The starting design is a 77-residue minibinder that rests two helices against its target, a DUF61 family protein from Holophagaceae. The structures and binding effects described here, however plausible, are computed rather than measured.

Target sequence: MESHKRPPVGPEEAFGRAFILPAKRARFIQFLANPRRRQEVLDRLGHGLPVIPELAREVPGPQDFPLELEKLLRGLGAGDGCHVIAYCLKADGKALPLREALNLVCMSEHGAILCCVPGRLAYYKPESPAPGILLELRPVT

Starting design: YPETEEEKKEKREAKKQFRRDVKKIQAAHAARVKKLKKEGKSVEEAKEEQNAALDKAMRKKHEALQAIKEKHKRLQQ

This is the structural model for those sequences.
Amino acid sequence: MESHKRPPVGPEEAFGRAFILPAKRARFIQFLANPRRRQEVLDRLGHGLPVIPELAREVPGPQDFPLELEKLLRGLGAGDGCHVIAYCLKADGKALPLREALNLVCMSEHGAILCCVPGRLAYYKPESPAPGILLELRPVT
Amino acid sequence: YPETEEEKKEKREAKKQFRRDVKKIQAAHAARVKKLKKEGKSVEEAKEEQNAALDKAMRKKHEALQAIKEKHKRLQQ
């Protein structure tokens, strides 16, 4: 008997499925997964991300520093690690400790996404000075 | 009001100072970690001190940019 094993949905696909507008979702996921097309997504990260607006909220100025963002994200269920999608950072496509990732992203002027809880919690930082965006898929009670 | 060329210049200088501050913090952290590892000691306190220093540098940049904005708002009345 042969079992069919599929790799788990990665954090980038989980992000795209949860937060990207349905009409744009497949292209976003496919381009990020393709090394030749990934840069096209990264080049545009600073200029906006086609997210589901009901899942997005701006992070006010005092809360968009690494310390406050870490507290906010951990309060919403973030663990010690997150997956990074980032323009022109060595960390792009890698998992980092949450605070280290926040330091990198908050020091950068370029666009980035931190996937804190796959498919449920992420932080999107557009190009400065635009405010960061918290992305959360909340359970319905 | 639209941002003047003088305001733009002042903001660029504040961001440049921030980059200098971060470089200094990162160099100090690297030296401290090297010493702690040579002594066989934990680096967790050093990581927390680096995080605090980076937070302070980011707040300093924020405050500088706000002061520049308020200065130029006042000058334009």

From the binder's first helix, K15 lies against target E109, while F18 and V22 meet target M107. The second helix supplies most of the interface. Its N51 hydrogen-bonds to target R99 and N103, L54 touches target N103 and M107, and D55 forms a salt bridge with target R99. Further along, M58 sits on a largely nonpolar patch made of target F65, P66, C106 and M107. Binder R59 and H62 both lean on target F65, and R59 also pairs with target E68. Each new design is made from, and compared with, the best so far, called the incumbent.

The first design combines V to A at position 22 with D to Y at position 55 and is a far poorer predicted binder. It cannot be placed reliably on the target. Alanine offers target M107 less surface than valine, and tyrosine lacks the charge that paired with target R99, so either substitution could be responsible.

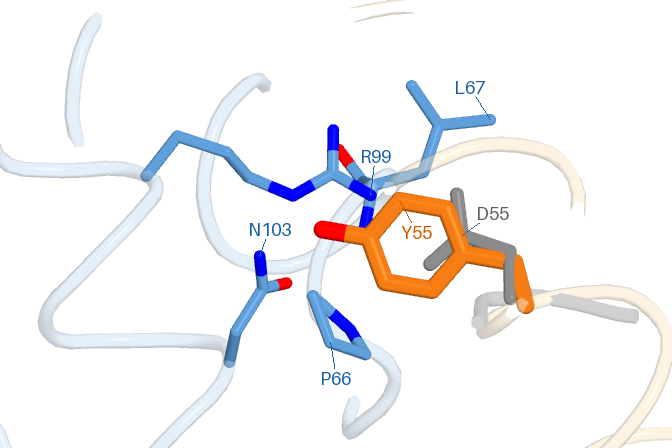
D to Y at position 55, overlaid on the earlier design's pose, with the old side chain in gray, the new in orange and target P66, L67, R99 and N103 in blue. Here and below, any dashes link polar atoms that lie close in one sampled model; the discussion ignores those that don't recur across predictions.

R to N at position 59 is predicted to weaken binding greatly, and again no dependable pose emerges. The short, neutral asparagine probably cannot reproduce the arginine's contact with target F65 or its salt bridge to target E68.

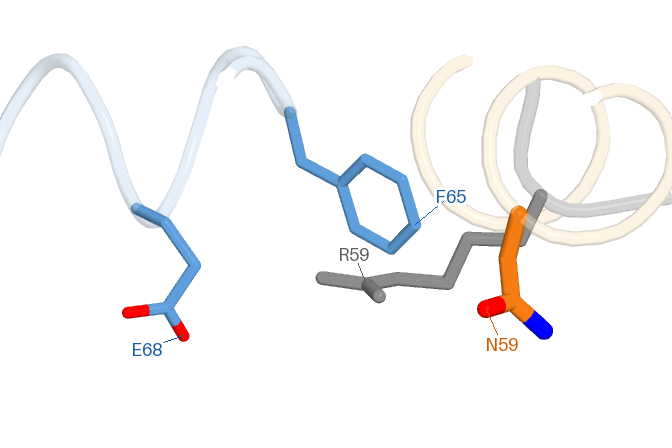
R to N at position 59, with target F65 and E68.

M to F at position 58 gives a better predicted binder, which becomes the incumbent. The ring keeps the methionine's contacts with target F65, P66, C106 and M107 and also reaches D64, suggesting that a broad, rigid side chain suits this patch. Nearby, binder K61 gains a salt bridge to target D64 and binder H62 meets target P62. Binder R59 lets go of target E68, so that pairing appears dispensable.

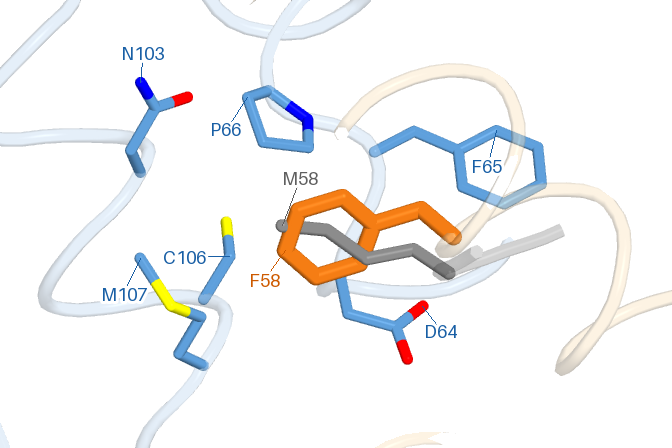
M to F at position 58, with target D64, F65, P66, N103, C106 and M107.

L to Y at position 54 leaves predicted binding about level, and leucine stays. In the incumbent the leucine touches target N103, whereas tyrosine reaches M107 as well. The site seems to have room for a ring without rewarding it.

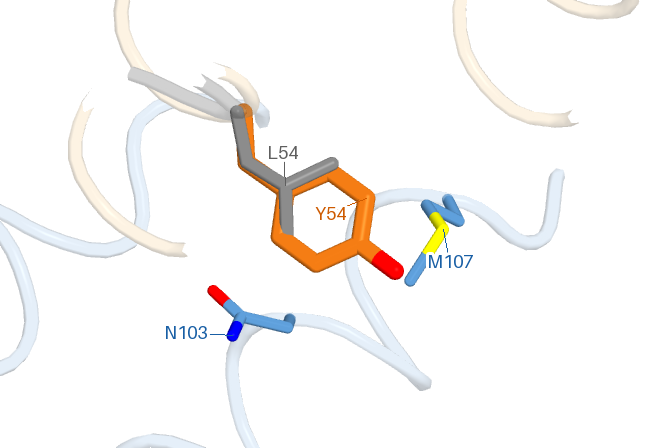
L to Y at position 54, beside target N103 and M107.

F to L at position 58 is expected to hurt badly. Leucine still meets target F65, P66 and C106 but falls short of D64 and M107, and the links from binder K61 to target D64 and binder H62 to target P62 disappear. Nonpolar character alone is apparently insufficient here.

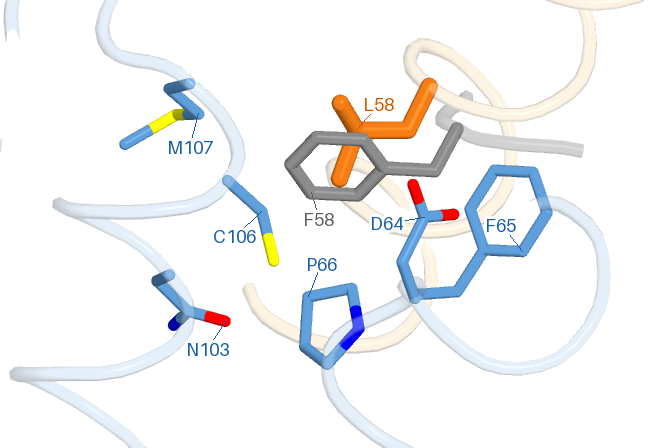
F to L at position 58, among target D64, F65, P66, N103, C106 and M107.

K to R at position 61 is predicted to strengthen binding and is carried forward. Arginine preserves the salt bridge to target D64 and adds a hydrogen bond to the backbone of target C106, although binder F58 no longer touches D64. The likely advantage is the guanidinium group, whose spread of donors can serve a carboxylate and a backbone carbonyl at once.

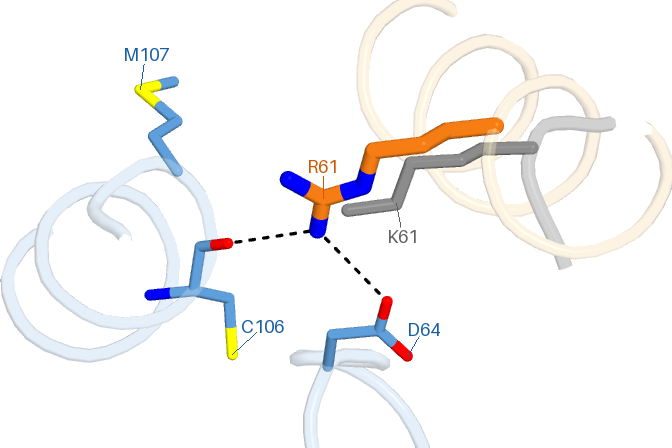
K to R at position 61, with target D64, C106 and M107.

P to K at position 2 makes no appreciable difference to predicted binding and is not kept. This fits its location in a binder loop, where neither residue makes lasting contact with the target.

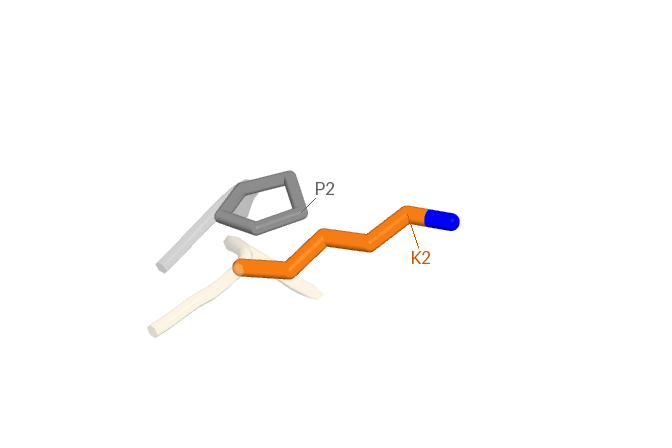
P to K at position 2, with no target residue near enough to draw.

Q to Y at position 50, together with E to A at position 63, is expected to help, and both enter the incumbent. Neither original residue, both in the second helix, engages the target steadily. The tyrosine only grazes target N103 and M107, the alanine makes no stable contact, and binder R59 settles back against target F65. Tyrosine may shelter the edge of the interface and alanine may stabilize the helix, but neither can be credited separately.

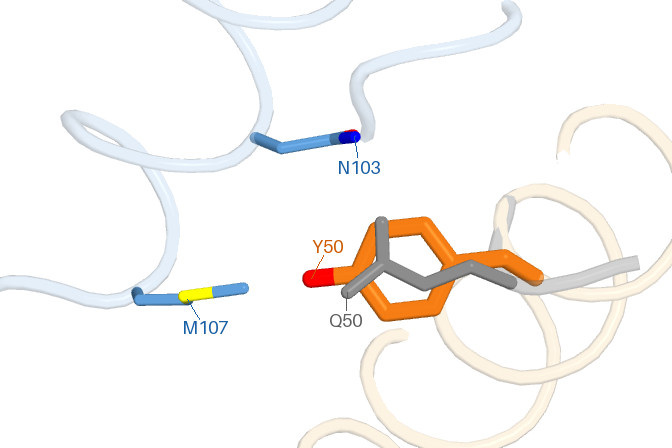
Q to Y at position 50, near target N103 and M107.

F to N at position 58 yields a much poorer predicted binder, with no trustworthy placement on the target. A small polar amide is presumably ill suited to the surface of target F65, P66, C106 and M107 that the ring covers.

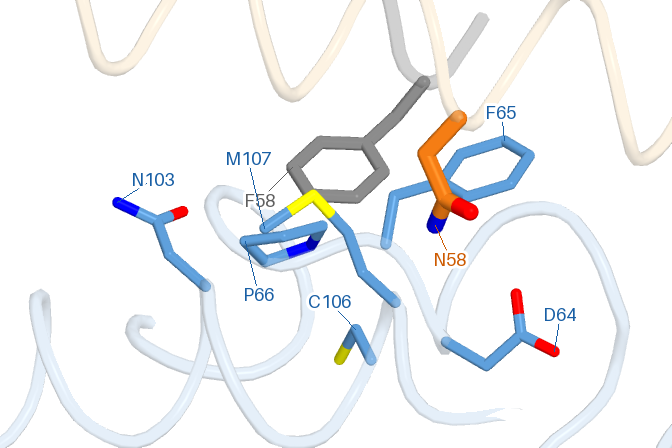
F to N at position 58, with target D64, F65, P66, N103, C106 and M107.

Pairing R to L at position 59 with H to K at position 62 is predicted to weaken binding sharply. Leucine maintains the contact with target F65, but lysine merely brushes target P62, where histidine lies against both P62 and F65. Binder K15 also parts from target E109, and binder R61 loses its salt bridge to target D64. Removing the histidine ring is a plausible cause, though this design does not isolate it.

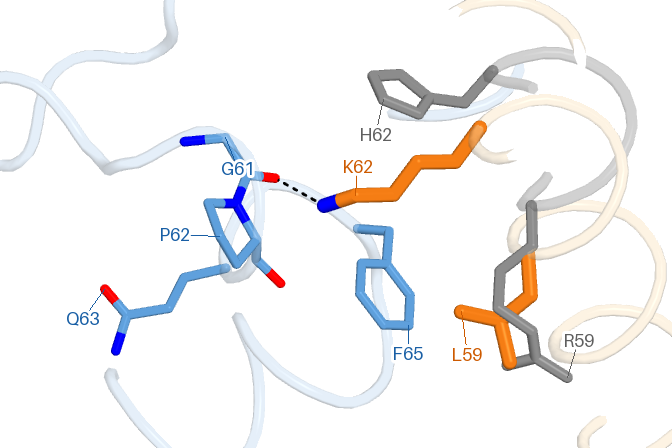
H to K at position 62 and R to L at position 59, with target G61, P62, Q63 and F65.

With I in place of R, the substitution R to I at position 61 is expected to hurt severely. Isoleucine can offer neither the salt bridge to target D64 nor the hydrogen bond to target C106, which probably explains the result. Binder K15 and F18 also lose target E109 and M107, respectively. New contacts from binder R19 to target E109 and binder D55 to target L67 do not compensate.

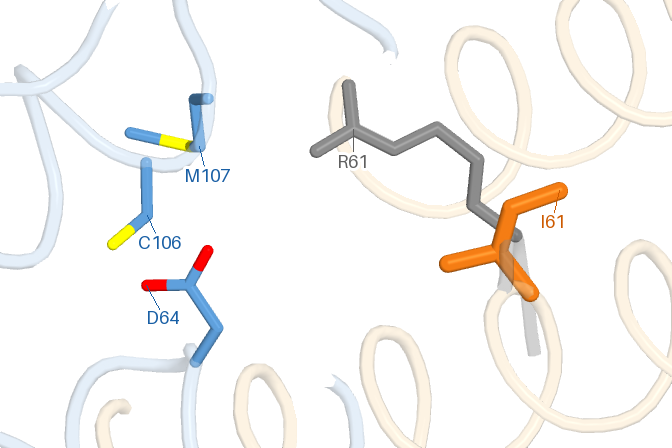
R to I at position 61, beside target D64, C106 and M107.

L to N at position 54 produces a far poorer predicted binder. The incumbent's leucine now spans target N103 and M107, and asparagine retains only M107, although binder R19 gains a salt bridge to target E109. A polar amide may be a poor replacement for hydrocarbon in this closely packed spot.

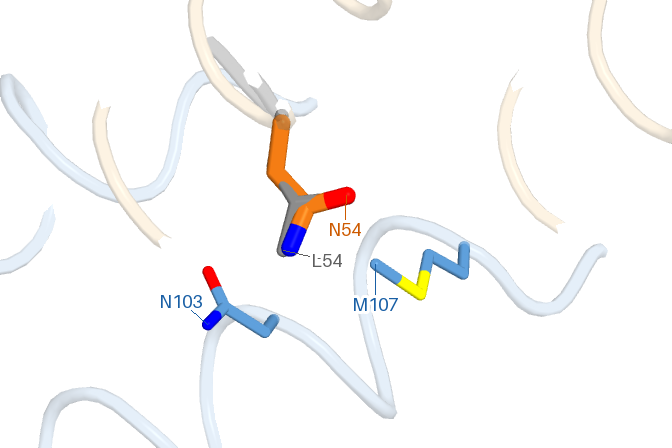
L to N at position 54, with target N103 and M107.

L to T at position 54 is likewise predicted to weaken binding greatly. Threonine also keeps target M107 and loses N103. Since tyrosine touches both and is tolerated, the position appears to need enough bulk to bridge them.

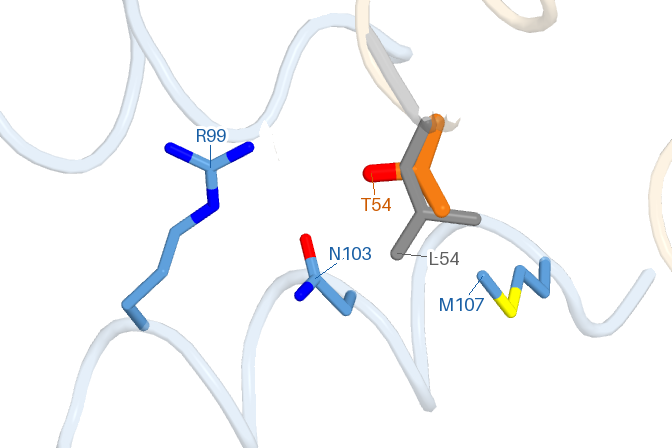
L to T at position 54, with target R99, N103 and M107.

R to H at position 61 makes for a much poorer predicted binder. Histidine, shorter and mostly uncharged, holds neither target D64 nor C106, suggesting that polarity without reach or charge is inadequate. Binder F18 slips from target M107 and binder H62 from target P62, while binder R19 and D55 again pick up target E109 and L67.

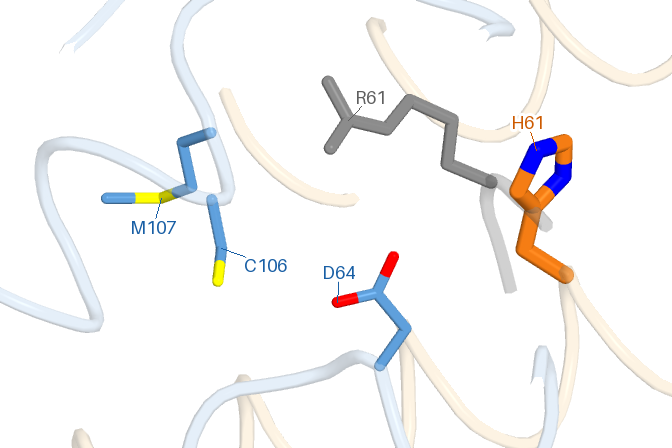
R to H at position 61, near target D64, C106 and M107.

A design with R to L at position 59 and R to S at position 61 is a far poorer predicted binder. Leucine still rests on target F65, but serine abandons target D64 and C106. Binder K15 loses target E109 and binder L54 loses target M107, while the same new contacts of binder R19 and D55 appear. The other replacements of R61 suggest that serine could account for the decline, but the leucine may contribute.

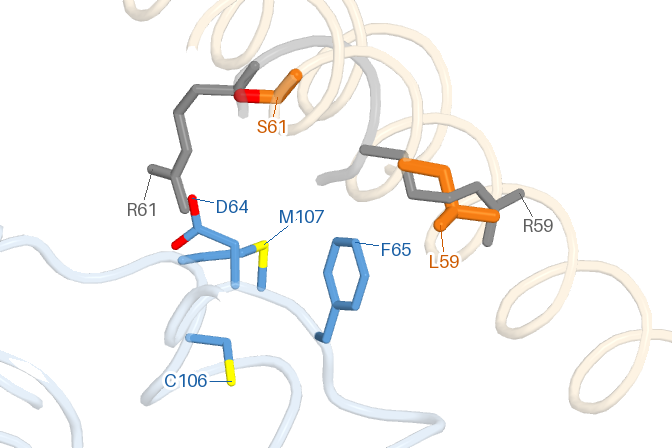
R to S at position 61 and R to L at position 59, with target D64, F65, C106 and M107.

F to W at position 18 is expected to hurt. Both rings reach from the first helix to target M107, so the contacts do not explain the difference.

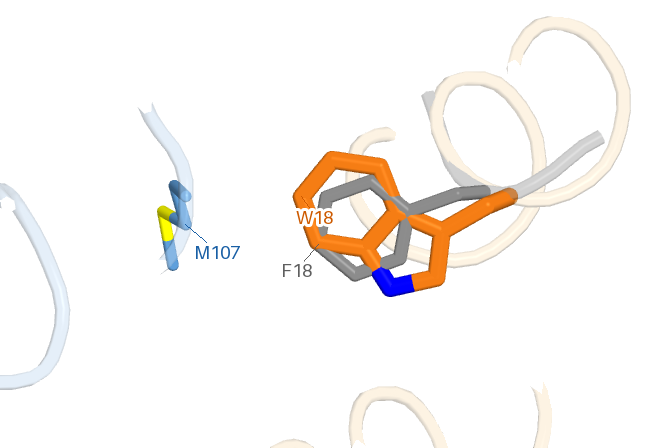
F to W at position 18, beside target M107.

N to W at position 51, combined with H to W at position 62, is predicted to weaken binding substantially. Binder W51 still touches target R99 but forfeits the hydrogen bonds to R99 and N103, whereas binder W62 retains target P62 and F65. Binder F58 also exchanges target F65 for N103. The lost hydrogen bonds are a reasonable suspect, though added bulk at either position could disturb the fit.

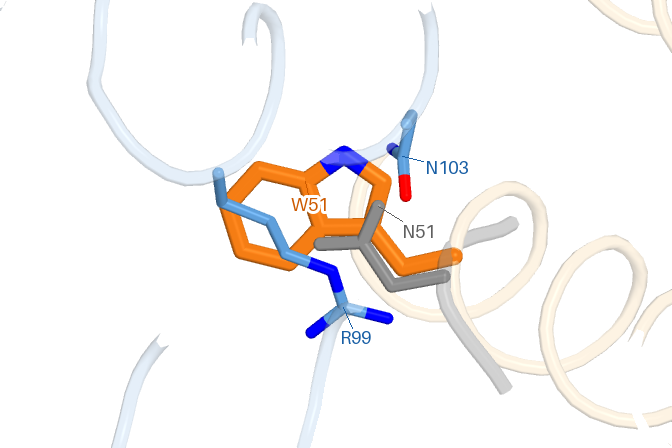
N to W at position 51, with target R99 and N103.

F to M at position 58, which restores the starting residue, gives a much poorer predicted binder. Methionine touches the same target residues, F65, P66, C106 and M107, and binder R59 even recovers its salt bridge to target E68. The contacts alone do not account for this, but the ring may fill the patch more fully than a flexible chain.

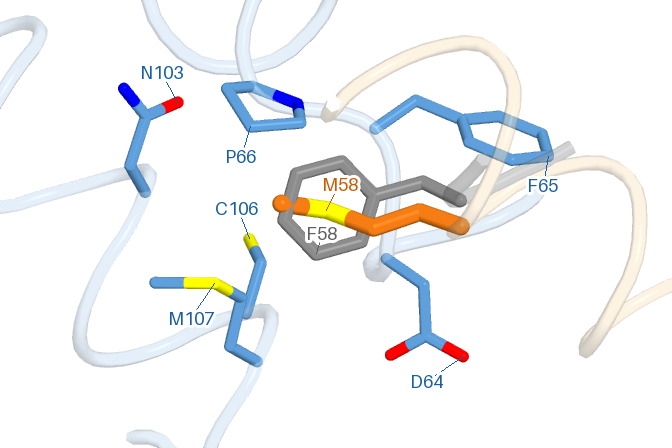
F to M at position 58, among target D64, F65, P66, N103, C106 and M107.

The best design overall carries Q to Y at position 50, M to F at position 58, K to R at position 61 and E to A at position 63. It is a far better predicted binder than the starting design, and its interface is modelled with confidence.

Final design: YPETEEEKKEKREAKKQFRRDVKKIQAAHAARVKKLKKEGKSVEEAKEEYNAALDKAFRKRHAALQAIKEKHKRLQQ

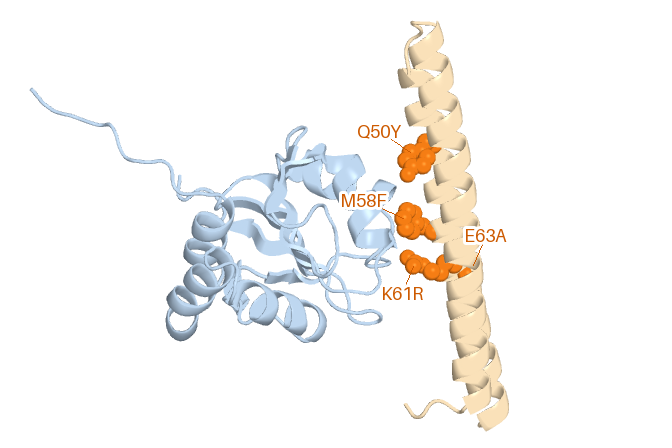
The final complex, with the target in pale blue, the binder in pale orange and side chains that differ from the start as orange spheres.

The predictions favor a binder helix that places phenylalanine at position 58 on target F65, P66, C106 and M107, and arginine at position 61 between target D64 and the C106 backbone. Position 54 calls for a large, mostly nonpolar side chain, leucine or tyrosine, across target N103 and M107. Binder F18 is preferred to tryptophan against target M107, and binder R59 to asparagine beside target F65, while binder Y50 and A63 are favored as a pair. Binder V22, N51, D55 and H62 seem worth keeping, although the evidence comes only from paired substitutions. Above all, the predictions argue against removing the ring at position 58, putting a small polar residue at position 54, or giving up the long, positively charged side chain at position 61.